# Designing a minibinder against a Parabacteroides DUF4373 protein

The target is a DUF4373 domain-containing protein from Parabacteroides.

Target sequence: MNREQRNYAQVATLLGKAFIRLPRKILNKLTCPIKKERDLAKMYVTLIIRAFYVDGTVILGKYRHICRRGEYMGTYHELSELTCISIGSVGYYLKLLAIDHLIVINAVTGGTRIGICGYDYFSGYELETDTQQRESEPSCTLADIERKMGGRSMQDAGNRQERSDV

Starting binder sequence: NIDDIKEFYIILPSPDYEDGYKYAIKFVPEDNNGEPPLVYSDDTLSVYIFELKDDGDAIPLDSLDEIPEGDREIIKILIDIALKALKNR

Predicted complex (target, then binder):
């Protein structure tokens, strides 16, 4: 058992085998000197933390929705409040994350449904014998997430900043 | 989601070992009787931080000041995100 697998099993045993893991490359972006990179990372981390760990129900206004594991359902106003990012910029950052296939955005009645690509990587705790479901999941692996957040996806943010004029 | 969970954790990778974990942040919503050592407590949330040791121990921290400056600032941001998420329910 390598160090990562040992440490993961140690943490899962201590914490009841359910937790959210945030990769260092994403976390380091929360304090980087470039504001757009900080805000993009803050939006992404906020979505990961707020996503449903298990299926449930969300009420948006007067409309009831099923929210599945790995999904956030809410409004741009709520995301602005959670992140302290201006309401006029929320859509911009969400589109940047979606362009990089880190999230999927769908309009629903009363708000927005946002799916976190590769959510089980952030919320998984059984790495060895029970990781077959993660290995069979779609292409968004932890390595892919770290690569996209750590470099290329942040550079593409500059091409979409025409909405920041408002 | 965190609304249906009595407690949840955020796990931070080690700054010294890229393939290890160094801290676990435990969020306990509506725990108005949180007991030290912990780093934050009010009527709606208690926040505990544990340093994860290589021998398997999890050592509770009394203060964010015990954490090196770089990780401390990251952890403060994570705590703020979690606090806002709970207050905006």
């Amino acid at each position: 058992m390598n160090r990562e697998q040992r440490n993961y099993a140690q943490v899962a045993t201590l914490l009841g085998k359910a937790f959210i893991r945030l990769p260092r490359k994403i976390l380091n972006k929360l304090t980087c000197p470039i504001k757009k990179e900080r805000d993009l990372a803050k939006m992404y981390v906020t979505l990961i933390i707020r996503a449903f760990y298990v299926d449930g129900t969300v009420i948006l206004g007067k409309y009831r929705h099923i929210c599945r594991r790995g999904e956030y359902m809410g409004t741009y106003h709520e995301l602005s409040e959670l992140t302290c990012i201006s309401i006029g910029s929320v859509g911009y950052y969400l589109k940047l994350l979606a362009i990089d296939h880190l999230i999927v955005i769908n309009a629903v009645t009363g708000g927005t449904r946002i799916g976190i690509c590769g959510y089980d990587y952030f919320s998984g705790y059984e790495l060895e014998t029970d990781t077959q479901q993660r290995e069979s999941e779609p292409s968004c692996t932890l390595a892919d997430i770290e690569r996209k957040m750590g470099g290329r996806s942040m550079q593409d943010a500059g091409n979409r900043q025409e909405r920041s004029d408002v | 989601n965190i609304d249906d969970i009595k407690e949840f954790y955020i796990i931070l990778p080690s700054p010294d070992y890229e393939d290890g974990y160094k801290y676990a942040i435990k969020f306990v919503p509506e725990d108005n009787n949180g007991e030290p050592p912990l780093v934050y407590s009010d009527d709606t949330l208690s926040v505990y931080i544990f340093e994860l040791k290589d021998d398997g121990d999890a050592i509770p921290l009394d203060s964010l000041d015990e954490i090196p400056e770089g990780d401390r600032e990251i952890i403060k941001i994570l705590i703020d995100i979690a606090l806002k998420a709970l207050k905006n329910r």

All structures and outcomes here are computed predictions, untested by experiment.

## Trial 1: N1->I, I11->F

With N1->I and I11->F in the binder, the modelled complex seems about as tightly bound as the starting design, which remains the incumbent.

Binder position 11 lies in the first strand and forms backbone hydrogen bonds with target I20 and L22. Phenylalanine keeps these and, like isoleucine, rests against target V11, F19 and R21, suggesting room for a larger hydrophobic group. Binder position 1 loses its contact with target F52 at no evident net cost.

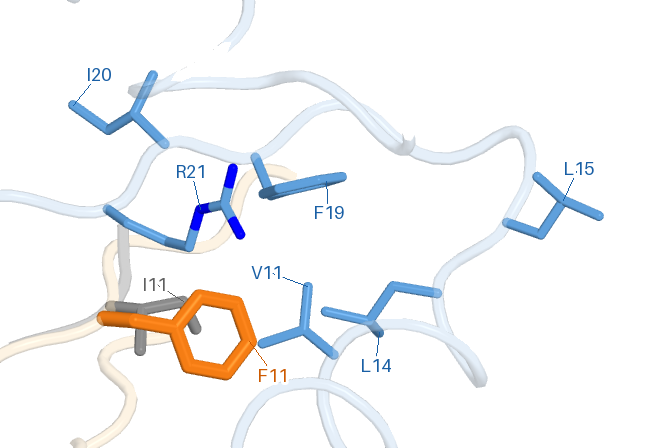
I11->F near target V11, F19 and R21, with the old side chain gray, the new one orange and target residues blue. Each close-up shows one of several predicted models, with close polar atoms joined by dashes; the text goes by what most predictions agree on, which may be fewer bonds.

## Trial 2: Y9->K, I81->F

The variant with Y9->K and I81->F is predicted to bind far less tightly than the incumbent.

In the binder's first strand, lysine keeps tyrosine's contacts with target L15 and F19 but puts a charge beside these nonpolar residues. In the helix, I81 meets target K42, T46 and I49, whereas phenylalanine meets L30 and K42. Either the charge or a poorly fitting ring could be responsible.

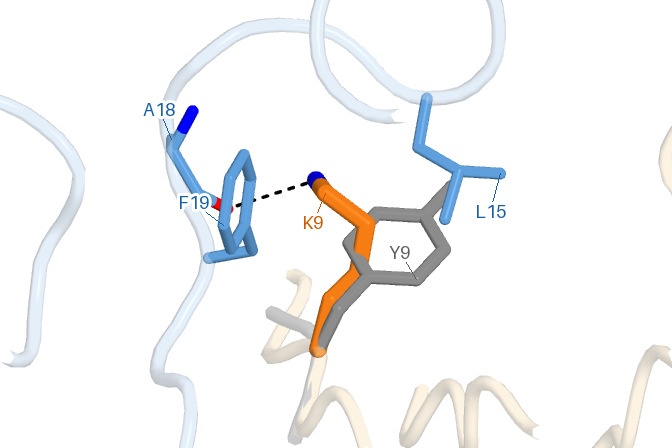
Y9->K beside target L15, A18 and F19.

## Trial 3: I11->Y, I74->H, I81->D

With I11->Y, I74->H and I81->D installed, the design is expected to be a far inferior binder.

The variant cannot be placed reliably on the target, so its contacts are unknown. All three isoleucines had hydrophobic partners, including target L27 for the helix residue I74. More polar side chains plausibly suit these surfaces poorly, though no single replacement can be blamed.

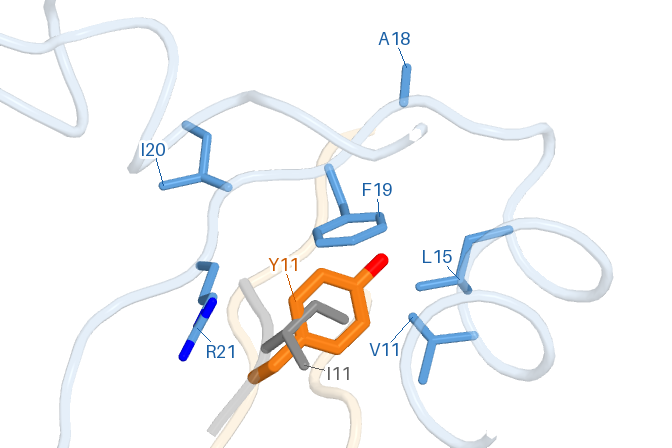
I11->Y laid onto the earlier design's pose, near target V11, F19 and R21.

## Trial 4: Y9->E, I81->Y, A85->V

Together, Y9->E, I81->Y and A85->V greatly weaken predicted binding.

Binder E9 still lies against target L15 and F19, Y81 hydrogen-bonds to target K42 and T46, and V85 gains target I49 and L82. However, the binder shifts, and its I10, I11 and P13 each lose a hydrophobic contact. Bulkier helix residues may be displacing the strand, although a charge at position 9 is again a competing explanation.

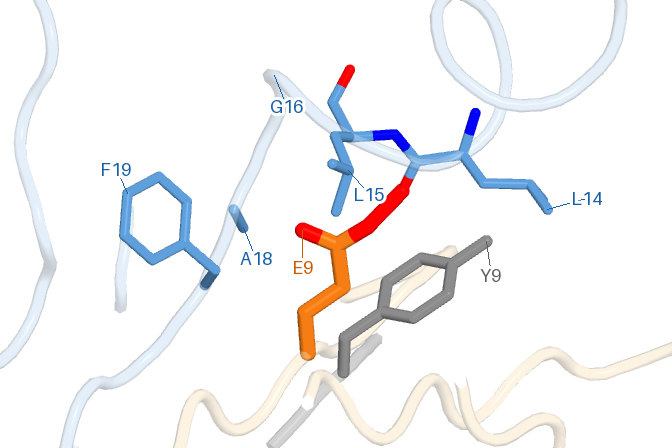
Y9->E beside target L14, L15 and F19.

## Trial 5: S14->D, D19->R, E73->Q

With S14->D, D19->R and E73->Q, the computed complex seems about as tightly bound as before.

Reversing the charge at binder loop position 19 removes a salt bridge to target R3 and a backbone hydrogen bond to target E4, so these appear dispensable. Binder position 14 only grazes target R24 in either form, and Q73 draws back from target T31.

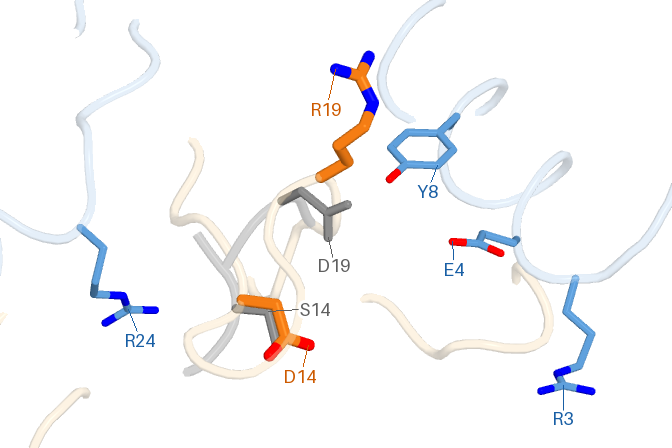
D19->R and S14->D with target R3, E4 and R24.

## Trial 6: L78->F, D80->E

The variant carrying L78->F and D80->E is predicted to bind about as tightly as the incumbent.

At binder helix position 78, phenylalanine keeps leucine's contacts with target L22 and L27 and extends to V45 and I49. Covering more of this hydrophobic patch brings no evident gain. Neither acid at binder position 80 engages the target consistently.

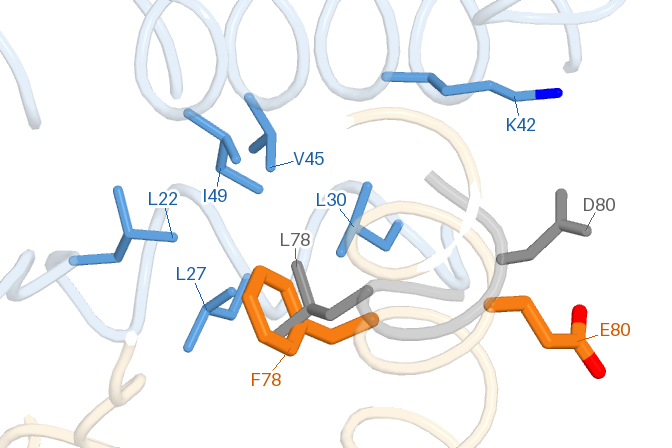
L78->F and D80->E with target L22, L27, V45 and I49.

## Trial 7: F8->A, E73->K, L78->V

With F8->A, E73->K and L78->V in place, the design is expected to prove a roughly equivalent binder.

The shorter V78 keeps target L22 but loses L27, so this binder position seems to accept hydrophobic residues of several sizes. Binder position 73 meets target T31 with either charge, and strand position 8 makes only glancing contact before and after.

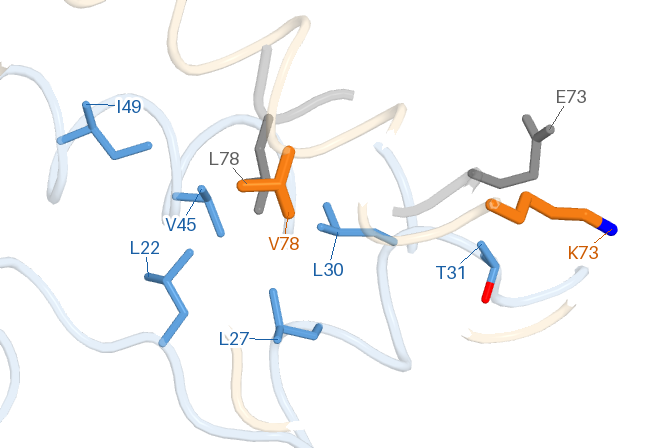
L78->V and E73->K with target L22, L27 and T31.

## Trial 8: P15->D, E73->Q, I81->R

Combining P15->D, E73->Q and I81->R sharply weakens predicted binding.

No dependable binding arrangement emerges. E73->Q was tolerated in trial 5, which points toward the other replacements. Arginine at binder position 81 would bring a long, positive side chain against target K42 and I49, a likely mismatch, but the aspartate in the binder's loop may also contribute.

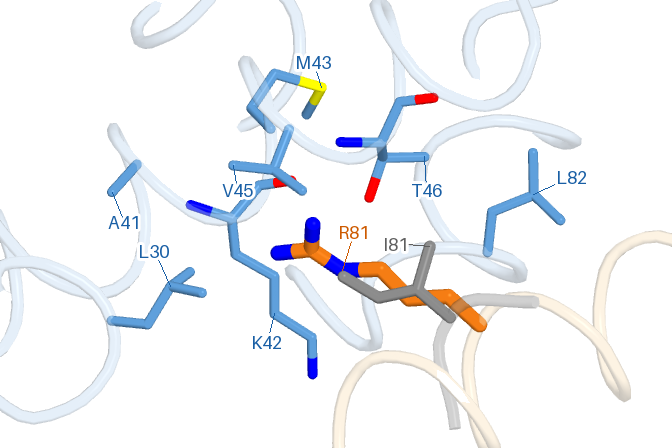
I81->R laid onto the earlier design's pose, near target K42, V45 and T46.

## Trial 9: P15->V, Y17->N

With P15->V and Y17->N, the modelled complex seems more tightly bound, and this variant becomes the incumbent.

Both sit in the loop after the binder's first strand. P15 only brushed target R24, while V15 hydrogen-bonds to it through the backbone. Replacing proline frees a backbone NH and relaxes the chain's geometry, which may help the loop settle. Binder N17 gives up tyrosine's contact with target R3, and the two effects cannot be separated.

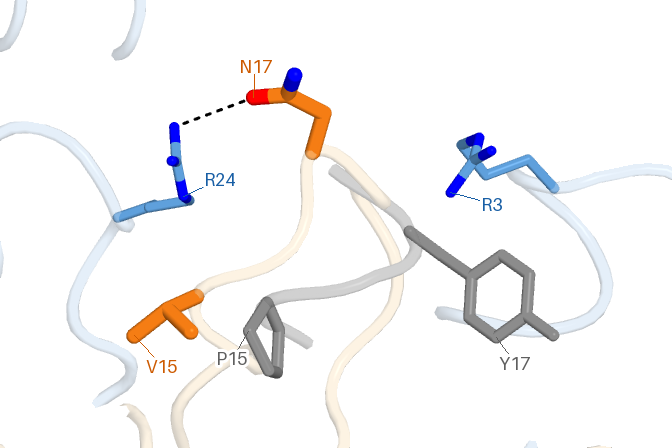
P15->V and Y17->N with target R3 and R24.

## Trial 10: E18->K, K53->D

The variant with E18->K and K53->D is predicted to bind about as tightly as the new incumbent.

Binder loop position 18 has no stable target partner with either charge. In the fourth strand, D53 loses the backbone hydrogen bond to target Q10, while binder K87 gains one to target R50. These changes may offset each other or simply matter little.

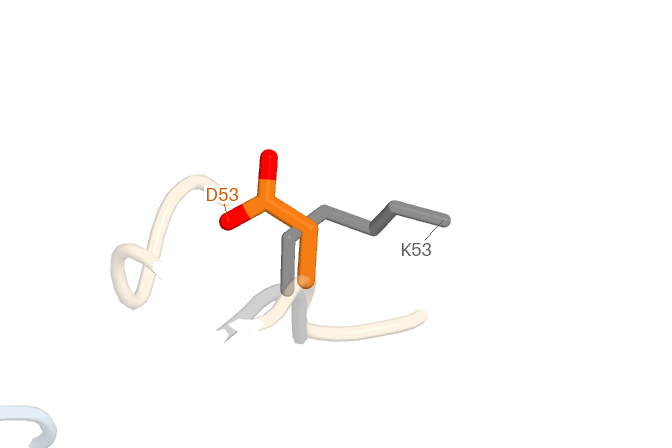
K53->D, with no target residue near enough to be drawn.

## Trial 11: K53->Q, I81->V, A85->L

With K53->Q, I81->V and A85->L installed, the design is expected to be an inferior binder.

In the current incumbent, I81 contacts target L30 and K42; valine touches only T46. Binder L85 adds target L82 but loses the backbone hydrogen bond to target R50, and Q53 loses the one to target Q10. Since the latter loss was tolerated in trial 10, a poorer fit of the helix is the likelier cause.

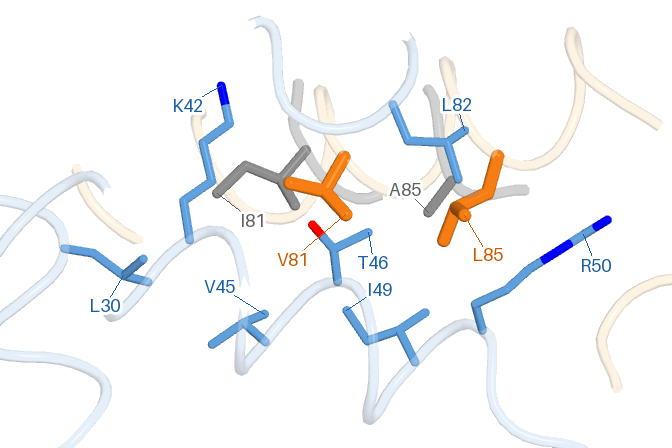
A85->L and I81->V with target T46, I49, R50 and L82.

## Trial 12: L52->H, E73->R, I81->L

Together, L52->H, E73->R and I81->L have essentially no effect on predicted binding.

The binder shifts, but its L81 keeps target K42 and trades L30 for V45. Leucine matches isoleucine in size and hydrophobicity, which may explain the tolerance. Binder H52 loses target Q10, while R73 stays against target T31.

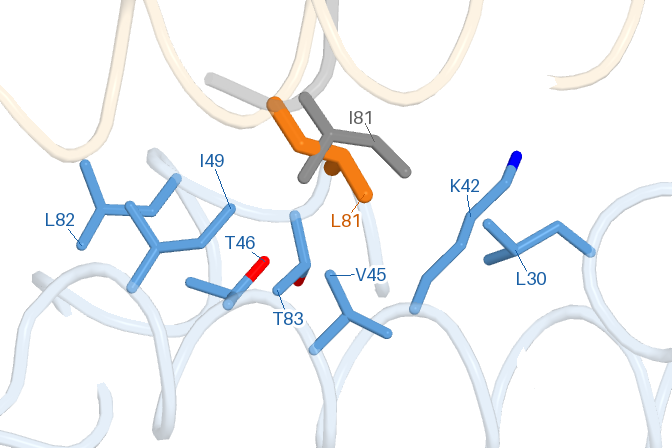
I81->L near target L30, K42 and V45.

## Trial 13: I10->V, D19->E

With I10->V and D19->E, the computed complex seems far more loosely bound.

The binder's strand residue I10 reaches target I20, L22 and I49, whereas valine, one carbon smaller, retains only L22. The binder shifts, and its Y9 loses backbone pairing with target A18. Binder E19 loses target R3, but a similar loss was tolerated in trial 5, so underfilling at position 10 is the stronger suspect.

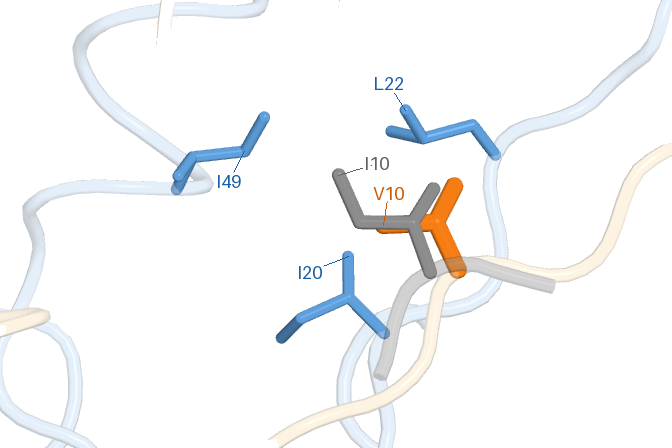
I10->V with target I20, L22 and I49.

## Trial 14: I10->W, D19->Y, K84->I

The variant carrying I10->W, D19->Y and K84->I is predicted to bind far less tightly than the incumbent.

Binder W10 keeps isoleucine's partners, Y19 stays on target R3, and the helix residue I84 settles against target L82, so these contacts do not explain the drop. Binder Y9 again loses its pairing with target A18, hinting that a bulky neighbour also disturbs the strand.

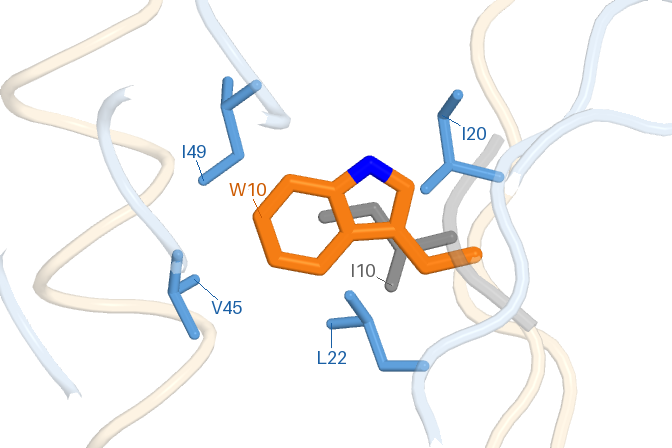
I10->W with target I20, L22, V45 and I49.

## Trial 15: L52->T, R89->Y

With L52->T and R89->Y in place, the design is expected to prove a comparable binder.

At the binder's C-terminus, tyrosine removes a positive charge near target R50, but also gives up packing there and a hydrogen bond to the backbone of target A51. Relief from repulsion may balance those losses. Binder T52 keeps only a trace of leucine's contact with target Q10.

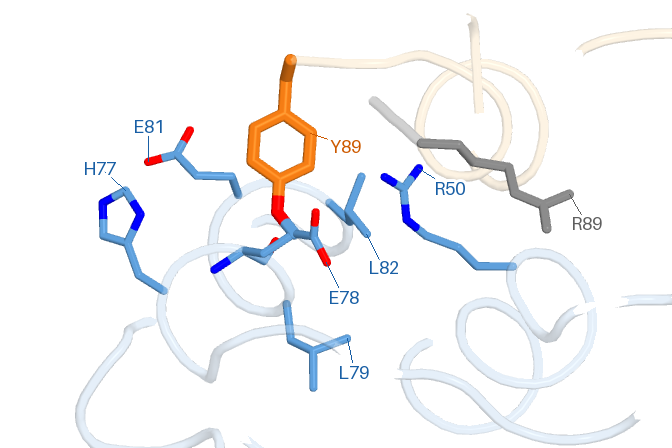
R89->Y near target R50 and L82, with the old binder laid onto the new pose.

## Trial 16: I5->L, I74->V, A82->G

Combining I5->L, I74->V and A82->G improves predicted binding, and all three join the incumbent.

In the binder's helix, V74 keeps target L27, and position 82 still only skims target I49. The loop residue L5 comes faintly into contact with target A18. Smaller side chains might let the helix sit closer, and binder K87 does gain a backbone hydrogen bond to target R50. That bond also appeared in trial 10 without benefit, so the contacts leave the gain largely unexplained.

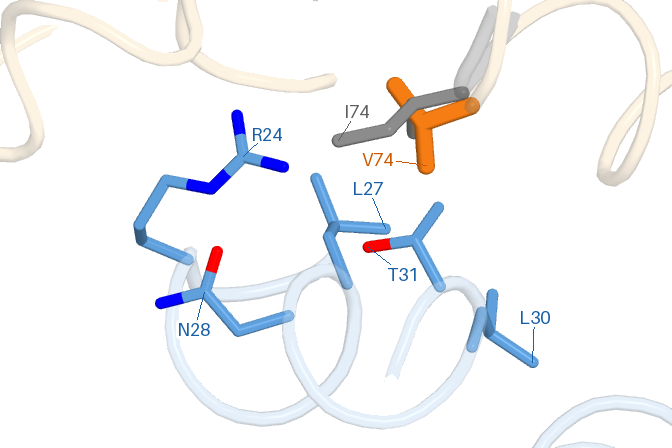
I74->V near target L27, L30 and T31.

## Trial 17: I11->Y, L52->E, A85->R

With I11->Y, L52->E and A85->R, the modelled complex seems more loosely bound, and the incumbent stands.

Binder R85 loses alanine's contact with target I49 and its backbone hydrogen bond to target R50, perhaps through bulk and charge repulsion. The binder shifts; its Y11 keeps the strand pairing but exchanges target L14 for F19, and E52 loses a marginal contact with target Q10. Any of the three may contribute.

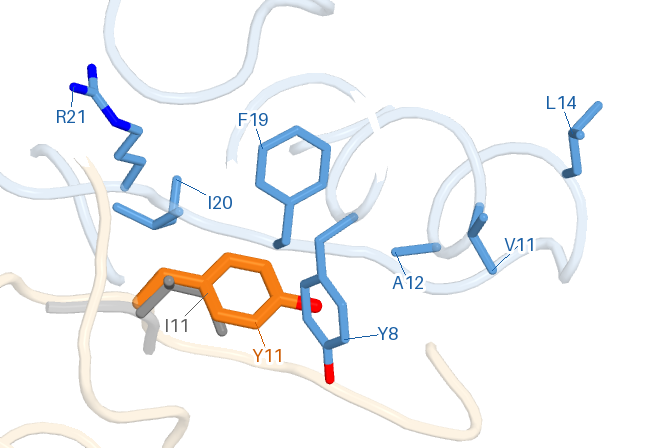
I11->Y near target L14, F19 and R21.

## The best design and what the target wants

The best design comes from trial 16 and carries I5->L, P15->V, Y17->N, I74->V and A82->G. It is predicted to bind far better than the start, with a confidently modelled interface.

Final binder sequence: NIDDLKEFYIILPSVDNEDGYKYAIKFVPEDNNGEPPLVYSDDTLSVYIFELKDDGDAIPLDSLDEIPEGDREVIKILIDIGLKALKNR

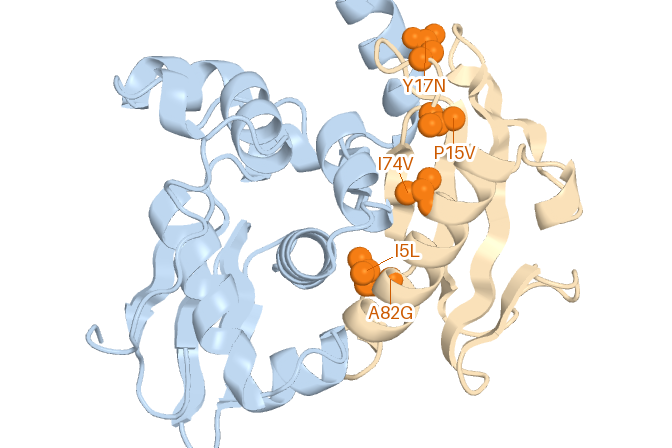
The whole final complex, with the target pale blue, the binder pale orange and side chains that differ from the start as orange spheres.

The predictions favor an interface carried by a strand and a helix. In the strand, binder Y9 and I11 pair with the backbone of target A18, I20 and L22. Isoleucine is favored at position 10, tyrosine over a charged residue at 9, and a nonpolar side chain such as isoleucine or phenylalanine at 11. In the following loop, V15 and N17 are favored as a pair, with V15 against target R24.

In the helix, binder positions 74, 77, 78 and 81 present hydrophobic side chains to target L22, L27, L30 and K42. Position 78 accepts several sizes, while 81 does best with isoleucine or leucine, and 85 with a small alanine beside target I49 and R50. Binder V74 and G82 are favored in combination with L5. Charge seems to matter little at binder positions 18, 53 and 73.

The predictions argue against charged or aromatic residues at binder position 81, larger residues at 85, and shrinking or enlarging position 10. Because every trial combines replacements, each of these single-position preferences remains an inference.